User: The target is an OmpR/PhoB-type domain-containing protein from unclassified Candidatus Peregrinibacteria.

Target sequence: MDILDFKSFTLDLVSRKLFVSGKYIYLRNKEFSLLEYFIKNIGKVLSRTRILEEVWDRNILCPTNTVDVHVSSLRKKIKSCKNVDFIRTVPCVGYVFEKNY

Starting binder: MSEFEEIFELFKEYGLEDILEEFKEEEKERGFSSEDAYKFTLLAFLAYGMAEKGFSEKEVLKKLAKYLEGFSDKDRAIFAFFVKEVKEDINQ

Predicted structure:
């Protein structure tokens, strides 16, 4: 599968590029991987630990703050394009990518 | 000036007000169970922002060392590992 579409978001999985309403948005490698994981799990609440294991690797010793800072960076890039935050913090658990935006 | 006020001023000094705002929004949504958890996360956001601005791993750890003095040796090692991993992520 070479393309993931969601609303105005288009993820080109071969080039690892994000387009929002046809406009290219630069993402760092981990930011793209994080967004890809969220979109493949849209509407599902994902724990910080689960995100760390799936996006960084299953043997990583990093604290879950790694997830927080990358979500923050990704949120900022999405807000600059859409002025809407598609990623919600779920208290004491993690994050969810909302399907209704 | 309090230690937290000093840390907030570092965000301003390094032009990281946008990252500080993201931390404050996360604080509102998440909450923190302890001052140590709050402080560790705040420093993690600062370190990430400094790394994005081009600070080396050594420069980040040197600048933030005094704010980590109240943490255990284990937690300081975890923070140093975090900075290394974030710097590698940014460089990829």
């Amino acid at each position: 599968m070479d393309i993931l579409d969601f609303k105005s978001f288009t993820l080109d999985l071969v080039s690892r590029k994000l387009f929002v309403s046809g406009k290219y948005i630069y993402l760092r490698n981990k930011e793209f991987s994080l967004l890809e994981y969220f979109i493949k799990n849209i509407g599902k609440v994902l724990s910080r630990t689960r995100i760390l294991e799936e996006v960084w690797d299953r043997n990583i010793l990093c604290p879950t703050n790694t997830v927080d800072v990358h979500v923050s960076s990704l949120r900022k890039k999405i807000k600059s394009c859409k002025n809407v935050d598609f990623i919600r913090t779920v208290p004491c658990v993690g994050y969810v990518f909302e399907k209704n935006y | 000036m309090s230690e937290f006020e000093e840390i907030f001023e570092l965000f301003k000094e390094y032009g990281l007000e946008d990252i500080l705002e993201e931390f404050k929004e996360e604080e509102k949504e998440r909450g923190f169970s302890s001052e140590d958890a709050y402080k560790f996360t705040l420093l993690a956001f600062l370190a990430y922002g400094m790394a994005e601005k081009g600070f080396s791993e050594k420069e980040v750890l040197k600048k933030l060392a005094k704010y980590l003095e109240g943490f255990s040796d284990k937690d300081r090692a975890i923070f140093a590992f975090f900075v290394k991993e974030v710097k590698e992520d940014i460089n990829q």

All structures and binding effects here are computational predictions, not experimental measurements.

Does Glu22Leu in the binder strengthen or weaken the complex?

Expert: It weakens the predicted complex sharply. Glu22, in helix 2, forms a salt bridge with target Lys79, which leucine cannot replace. The variant has no reliable docked position, and the starting binder remains the template for the next round.

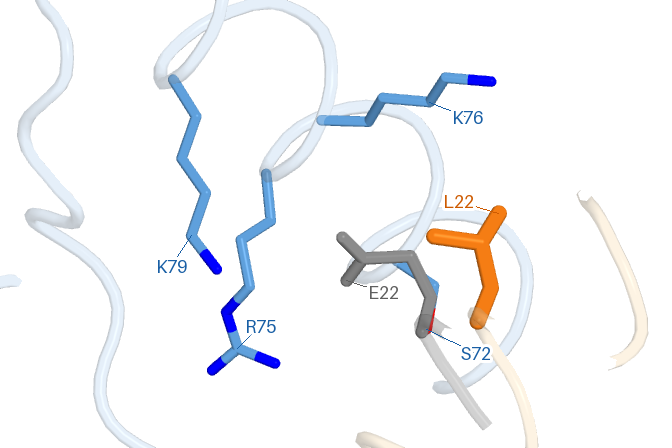
Glu22Leu near target Lys76 and Lys79, with the old side chain gray, the new one orange and target residues blue. Each close-up shows one of several predicted models, with close polar atoms joined by dashes; only those that persist from model to model count as bonds in the text.

User: What happens to binding with Ile19Phe?

Expert: Predicted binding deteriorates badly, and the binder cannot be placed with confidence. Ile19 has no consistent target contact, so the interface offers no explanation; the larger ring may disturb the packing of helix 2.

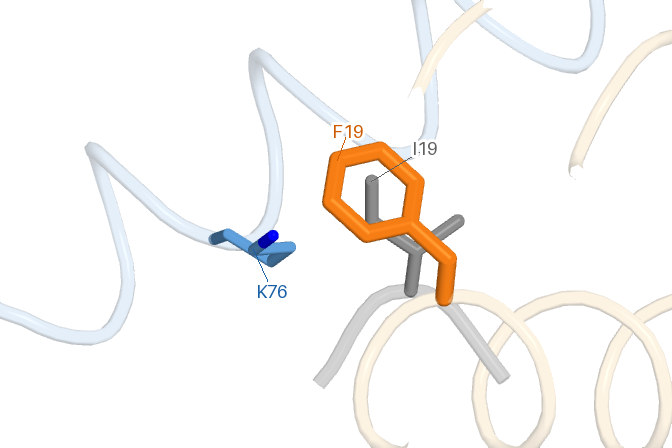
Ile19Phe near target Lys76.

User: Identify the impact of Val86Ser/Ile90Leu on binding strength.

Expert: Predicted strength decreases, and the docking becomes uncertain. In helix 5, Val86 grazes target Val69 and Ile90 rests against target Arg28. Either the polar serine or the differently branched leucine could loosen that fit.

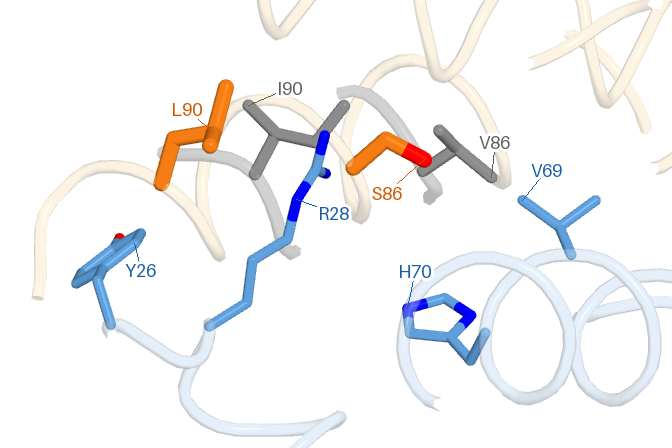
Val86Ser/Ile90Leu near target Arg28 and Val69.

User: Does Thr41Leu/Phe45Trp strengthen or weaken the complex?

Expert: It weakens it greatly in the prediction, leaving no dependable arrangement. In helix 3, Thr41 hydrogen-bonds to target Asn65, and Phe45 covers target Asp68, Val69 and Ser72. Leucine lacks the hydroxyl and tryptophan may be too bulky, but their effects cannot be separated.

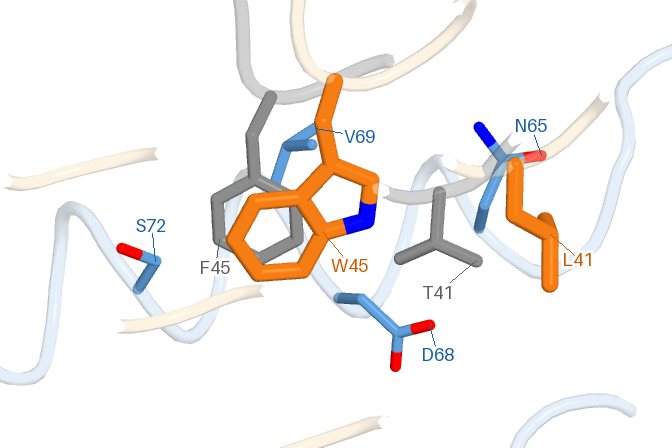
Thr41Leu/Phe45Trp near target Asn65, Asp68, Val69 and Ser72.

User: What happens when the binder carries Asp89Arg?

Expert: Modelled binding deteriorates severely, with no trustworthy docking. Asp89 lies against target Lys30 and hydrogen-bonds to target Trp56 and His70. A long, positive side chain probably suits neither those partners nor the nearby lysine.

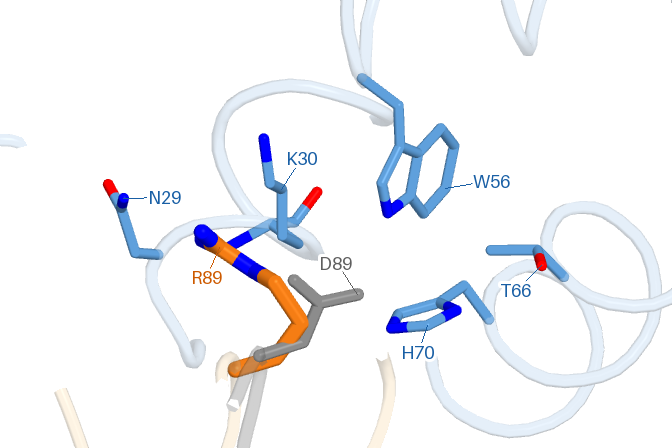
Asp89Arg laid onto the earlier design's pose, near target Lys30, Trp56 and His70.

User: Identify the impact of Glu85Leu/Gln92Leu.

Expert: Computed binding strength decreases. Leu85 sits more fully against target Cys62 than the glutamate does, while the binder's last residue brushes target Asn29 either way. The contacts do not explain the loss, though both positions may prefer polar groups.

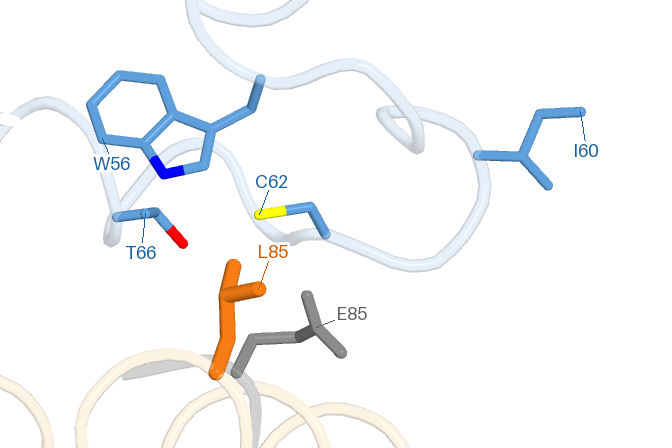
Glu85Leu near target Trp56 and Cys62.

User: Does Ile78Lys strengthen or weaken the complex?

Expert: It strengthens the predicted complex and becomes the template. Lysine keeps isoleucine's contact with target Pro63, presumably through its hydrocarbon stem. Binder Phe40 now also reaches Pro63, Glu22 hydrogen-bonds to target Ser72, and Thr41 trades its hydrogen bond to target Asn65 for packing. The gain may come from this resettling.

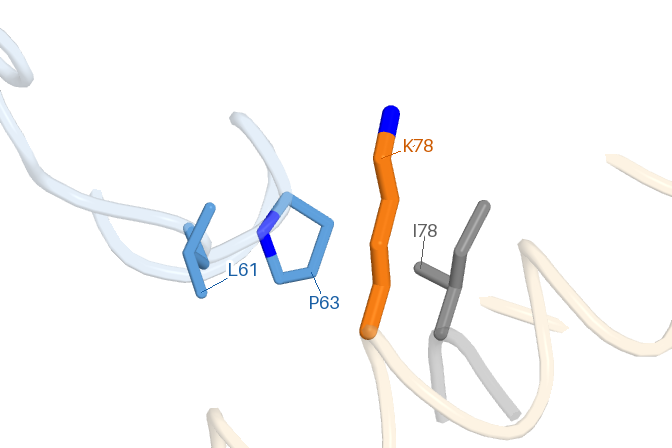
Ile78Lys near target Leu61 and Pro63.

User: What happens to binding with Glu26Tyr/Ile90Trp?

Expert: Predicted binding deteriorates markedly. Binder Glu26 has salt bridges to target Arg48 and Arg75 and hydrogen bonds to target Thr89 and Tyr95; tyrosine exchanges these for a hydrogen bond and packing with target Asp68. Trp90 meets target Tyr26 instead of Arg28. Binder Phe45 and Tyr48 also lose contacts, suggesting the added bulk shifts the interface.

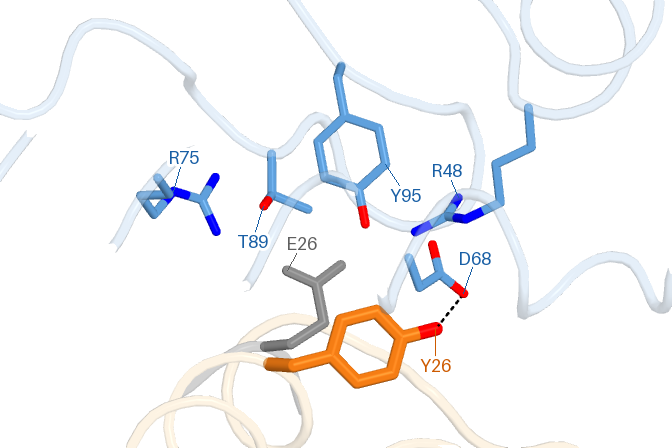
Glu26Tyr near target Arg48, Asp68, Arg75 and Tyr95.

User: Identify the impact of Glu25Gln/Glu52Pro.

Expert: Expected binding strength falls steeply, and no convincing docking emerges. Glu25 only skims target Lys79, whereas Glu52 forms a salt bridge with target Arg28. Proline removes that charge and could distort helix 3, making it the likelier cause, though it is not tested alone.

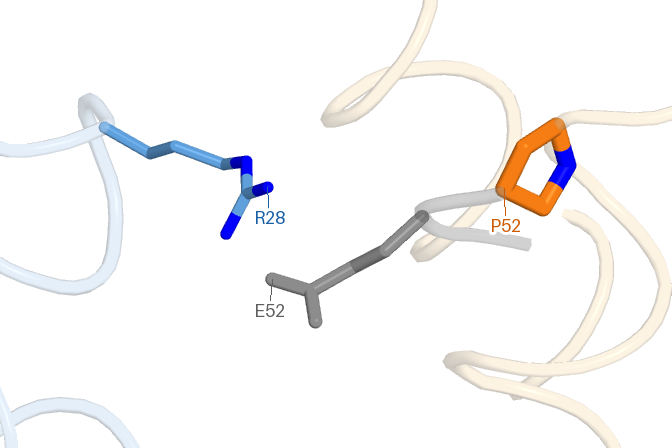
Glu52Pro laid onto the earlier design's pose, near target Arg28.

User: Does Phe81Tyr strengthen or weaken the complex?

Expert: It does neither in the prediction, so the template keeps phenylalanine. Both rings lie against target Leu61 and Cys62, and the added hydroxyl finds no partner.

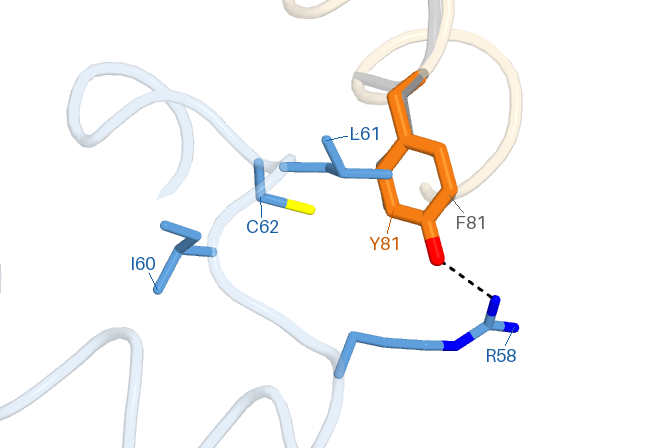
Phe81Tyr near target Leu61 and Cys62.

User: What happens when the binder carries Glu26Asn?

Expert: Predicted binding stays about level, and the template stands. Asparagine keeps the hydrogen bond to target Tyr95 but gives up both salt bridges, while binder Arg30 gains packing against target Asp68. Removing a negative charge near Asp68 may offset the losses.

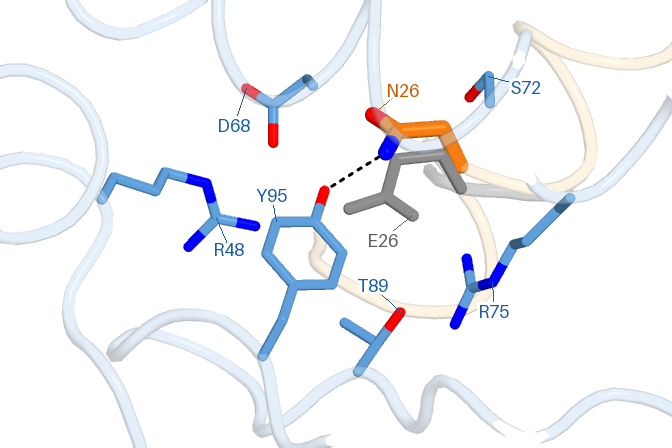
Glu26Asn near target Arg48, Asp68, Arg75 and Tyr95.

User: Identify the impact of Phe40Ile/Phe45Leu.

Expert: Modelled binding strength decreases. Phe40 spans target Pro63 and Asn65, but isoleucine hardly reaches Asn65. Leu45 retains target Val69 while losing Asp68 and Ser72. The smaller side chains apparently cover too little of this surface.

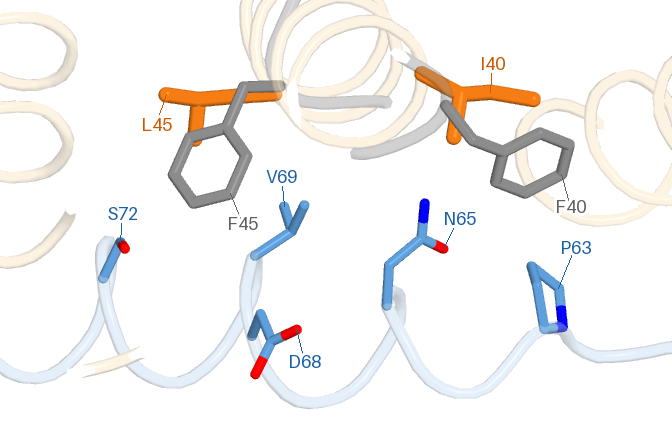
Phe40Ile/Phe45Leu near target Pro63, Asn65, Asp68, Val69 and Ser72.

User: Does Phe45Val strengthen or weaken the complex?

Expert: It weakens the predicted complex substantially. Of the ring's target partners, valine keeps only Val69, and binder Glu22 loses its hydrogen bond to target Ser72. This single substitution suggests that the reach of phenylalanine matters, beyond hydrophobicity alone.

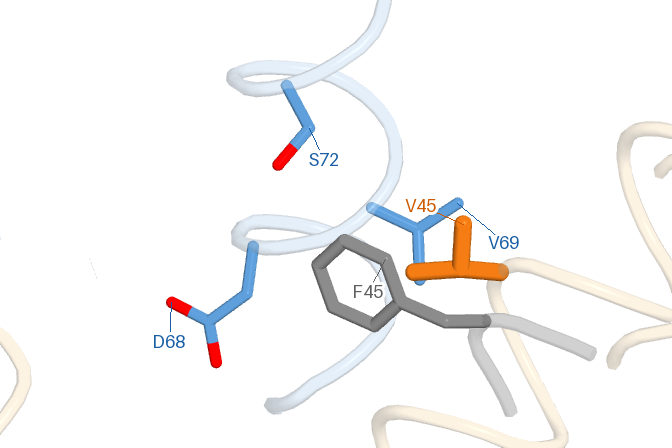
Phe45Val near target Asp68, Val69 and Ser72.

User: What happens to binding with Phe82His/Glu85Asp?

Expert: Predicted binding improves, and the pair joins Lys78 in the template. Histidine preserves the ring's packing against target Pro63, Thr66 and Val69 and adds a hydrogen bond to Thr66. Where Glu85 merely grazes target Cys62, aspartate settles against it and hydrogen-bonds to target Trp56. Either new bond could contribute.

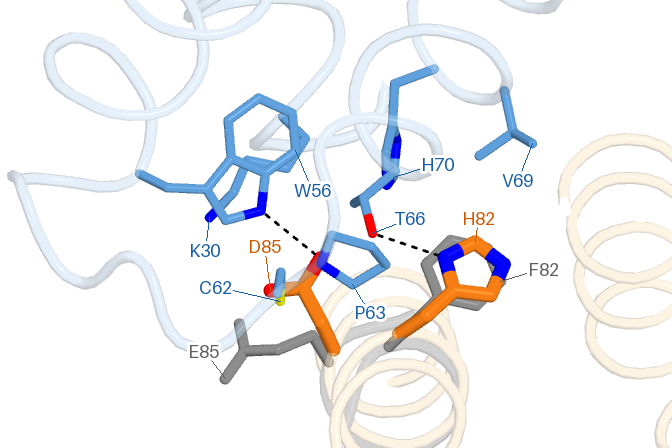
Phe82His/Glu85Asp near target Trp56, Cys62, Pro63, Thr66 and Val69.

User: Identify the impact of Phe40Val/Tyr48Val.

Expert: Computed binding strength decreases. Val40 loses target Pro63 and scarcely meets Asn65. Binder Tyr48 hydrogen-bonds to target Arg28 and Ser73, whereas valine retains only the packing against target Val69. Lost coverage and the lost hydroxyl are both plausible causes.

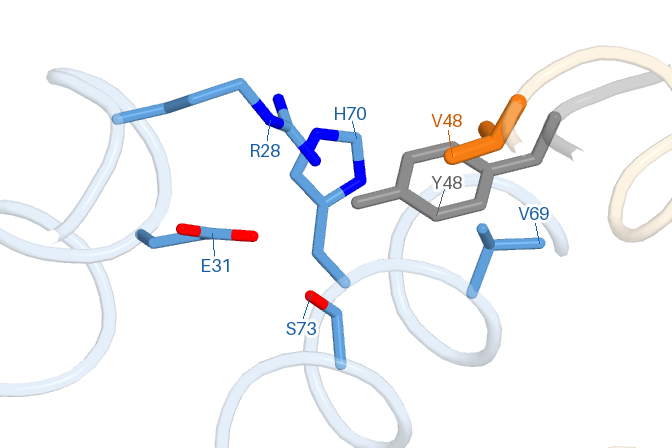
Tyr48Val near target Arg28, Val69 and Ser73.

User: Does Glu29Tyr/Arg30Trp strengthen or weaken the complex?

Expert: Neither, as modelled, so the template stays. Tyr29 still lies against target Thr89, exchanging a hydrogen bond there for a backbone one with target Cys92. Trp30 gives up arginine's salt bridge with target Asp68, but avoids its like-charge pairing with target Arg48 and hydrogen-bonds to target Tyr95. These trades seem to cancel.

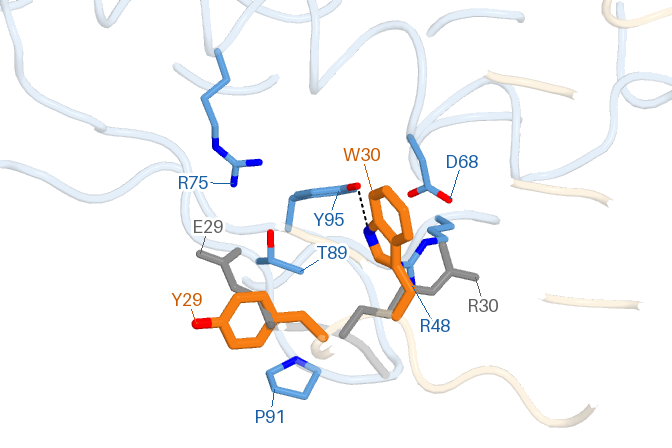
Glu29Tyr/Arg30Trp near target Arg48, Asp68, Thr89 and Tyr95.

User: What happens when the binder carries Glu26Asn/Ala37Glu?

Expert: Predicted binding improves, and both substitutions enter the template. Asn26 sheds glutamate's salt bridges and its repulsion with target Asp68, only brushing target Arg75. Glu37 just reaches target Asn65, where alanine has no lasting contact. Binder Arg30 gains packing against Asp68 and a backbone hydrogen bond to target Cys92. Glu26Asn alone is neutral on the earlier template, so Glu37 or the combination may matter, but the cause is unclear.

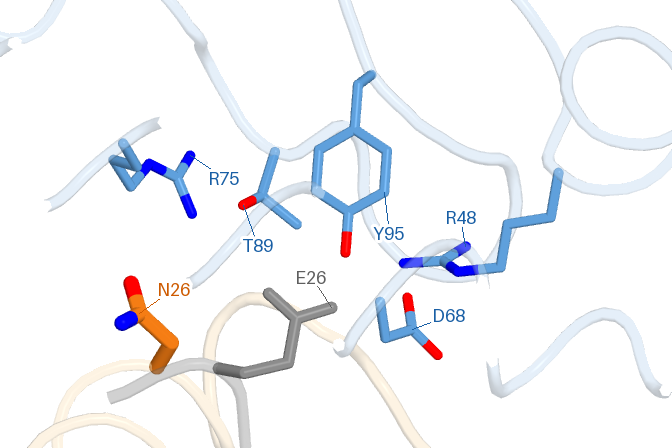
Glu26Asn near target Arg48, Asp68 and Arg75.

User: Identify the impact of Asn26Asp/Asp89Gln.

Expert: Predicted binding strength drops sharply, so the template is unchanged. Asp26 puts a negative charge back beside target Asp68, and binder Arg30 loses its recent gains. Gln89 keeps the hydrogen bond to the backbone of target Lys30 but leaves target Arg28 for His70, and binder Asp85 loses a salt bridge to Lys30. Either charge change could be responsible.

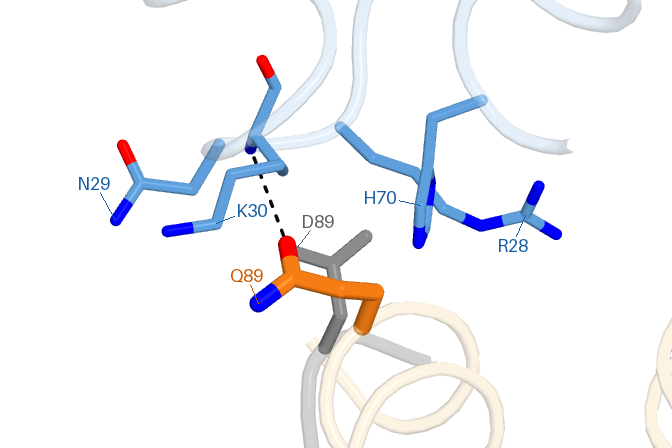
Asp89Gln near target Arg28, Lys30 and His70.

User: Which design is best overall?

Expert: The template carrying Glu26Asn/Ala37Glu/Ile78Lys/Phe82His/Glu85Asp, which is predicted to bind far better than the start, with a confidently modelled interface.

Final binder: MSEFEEIFELFKEYGLEDILEEFKENEKERGFSSEDEYKFTLLAFLAYGMAEKGFSEKEVLKKLAKYLEGFSDKDRAKFAFHVKDVKEDINQ

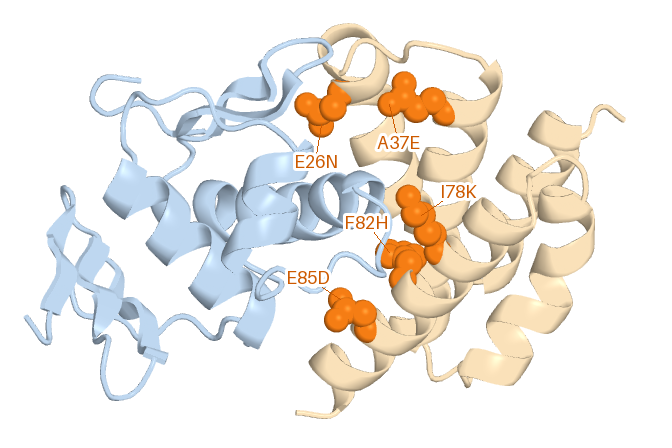
The final complex, with the target pale blue, the binder pale orange and side chains that differ from the start as orange spheres.

User: What does this target want from a binder?

Expert: The predictions favor an aromatic center on the binder: Phe45 over target Asp68, Val69 and Ser72, flanked by Phe40 at target Pro63 and Asn65, and Tyr48 at target Val69 and Ser73. Along the target loop from Leu61 to Pro63, they favor phenylalanine or tyrosine at binder position 81, Lys78, and His82, which also hydrogen-bonds to target Thr66.

Around that center they favor acidic binder residues: Glu22 near target Ser72 and Lys76, Glu52 at target Arg28, Asp85 at target Trp56 and Lys30, and Asp89 at Lys30. Binder position 26 does not need its salt bridges, and positions 29 and 30 together tolerate aromatics.

The clearest things to avoid in the binder are a small side chain at 45, leucine at 22, phenylalanine at 19 and arginine at 89. On evidence from paired substitutions only, the predictions also disfavor smaller residues at 40 and 48, proline at 52, and added bulk or aspartate at 26.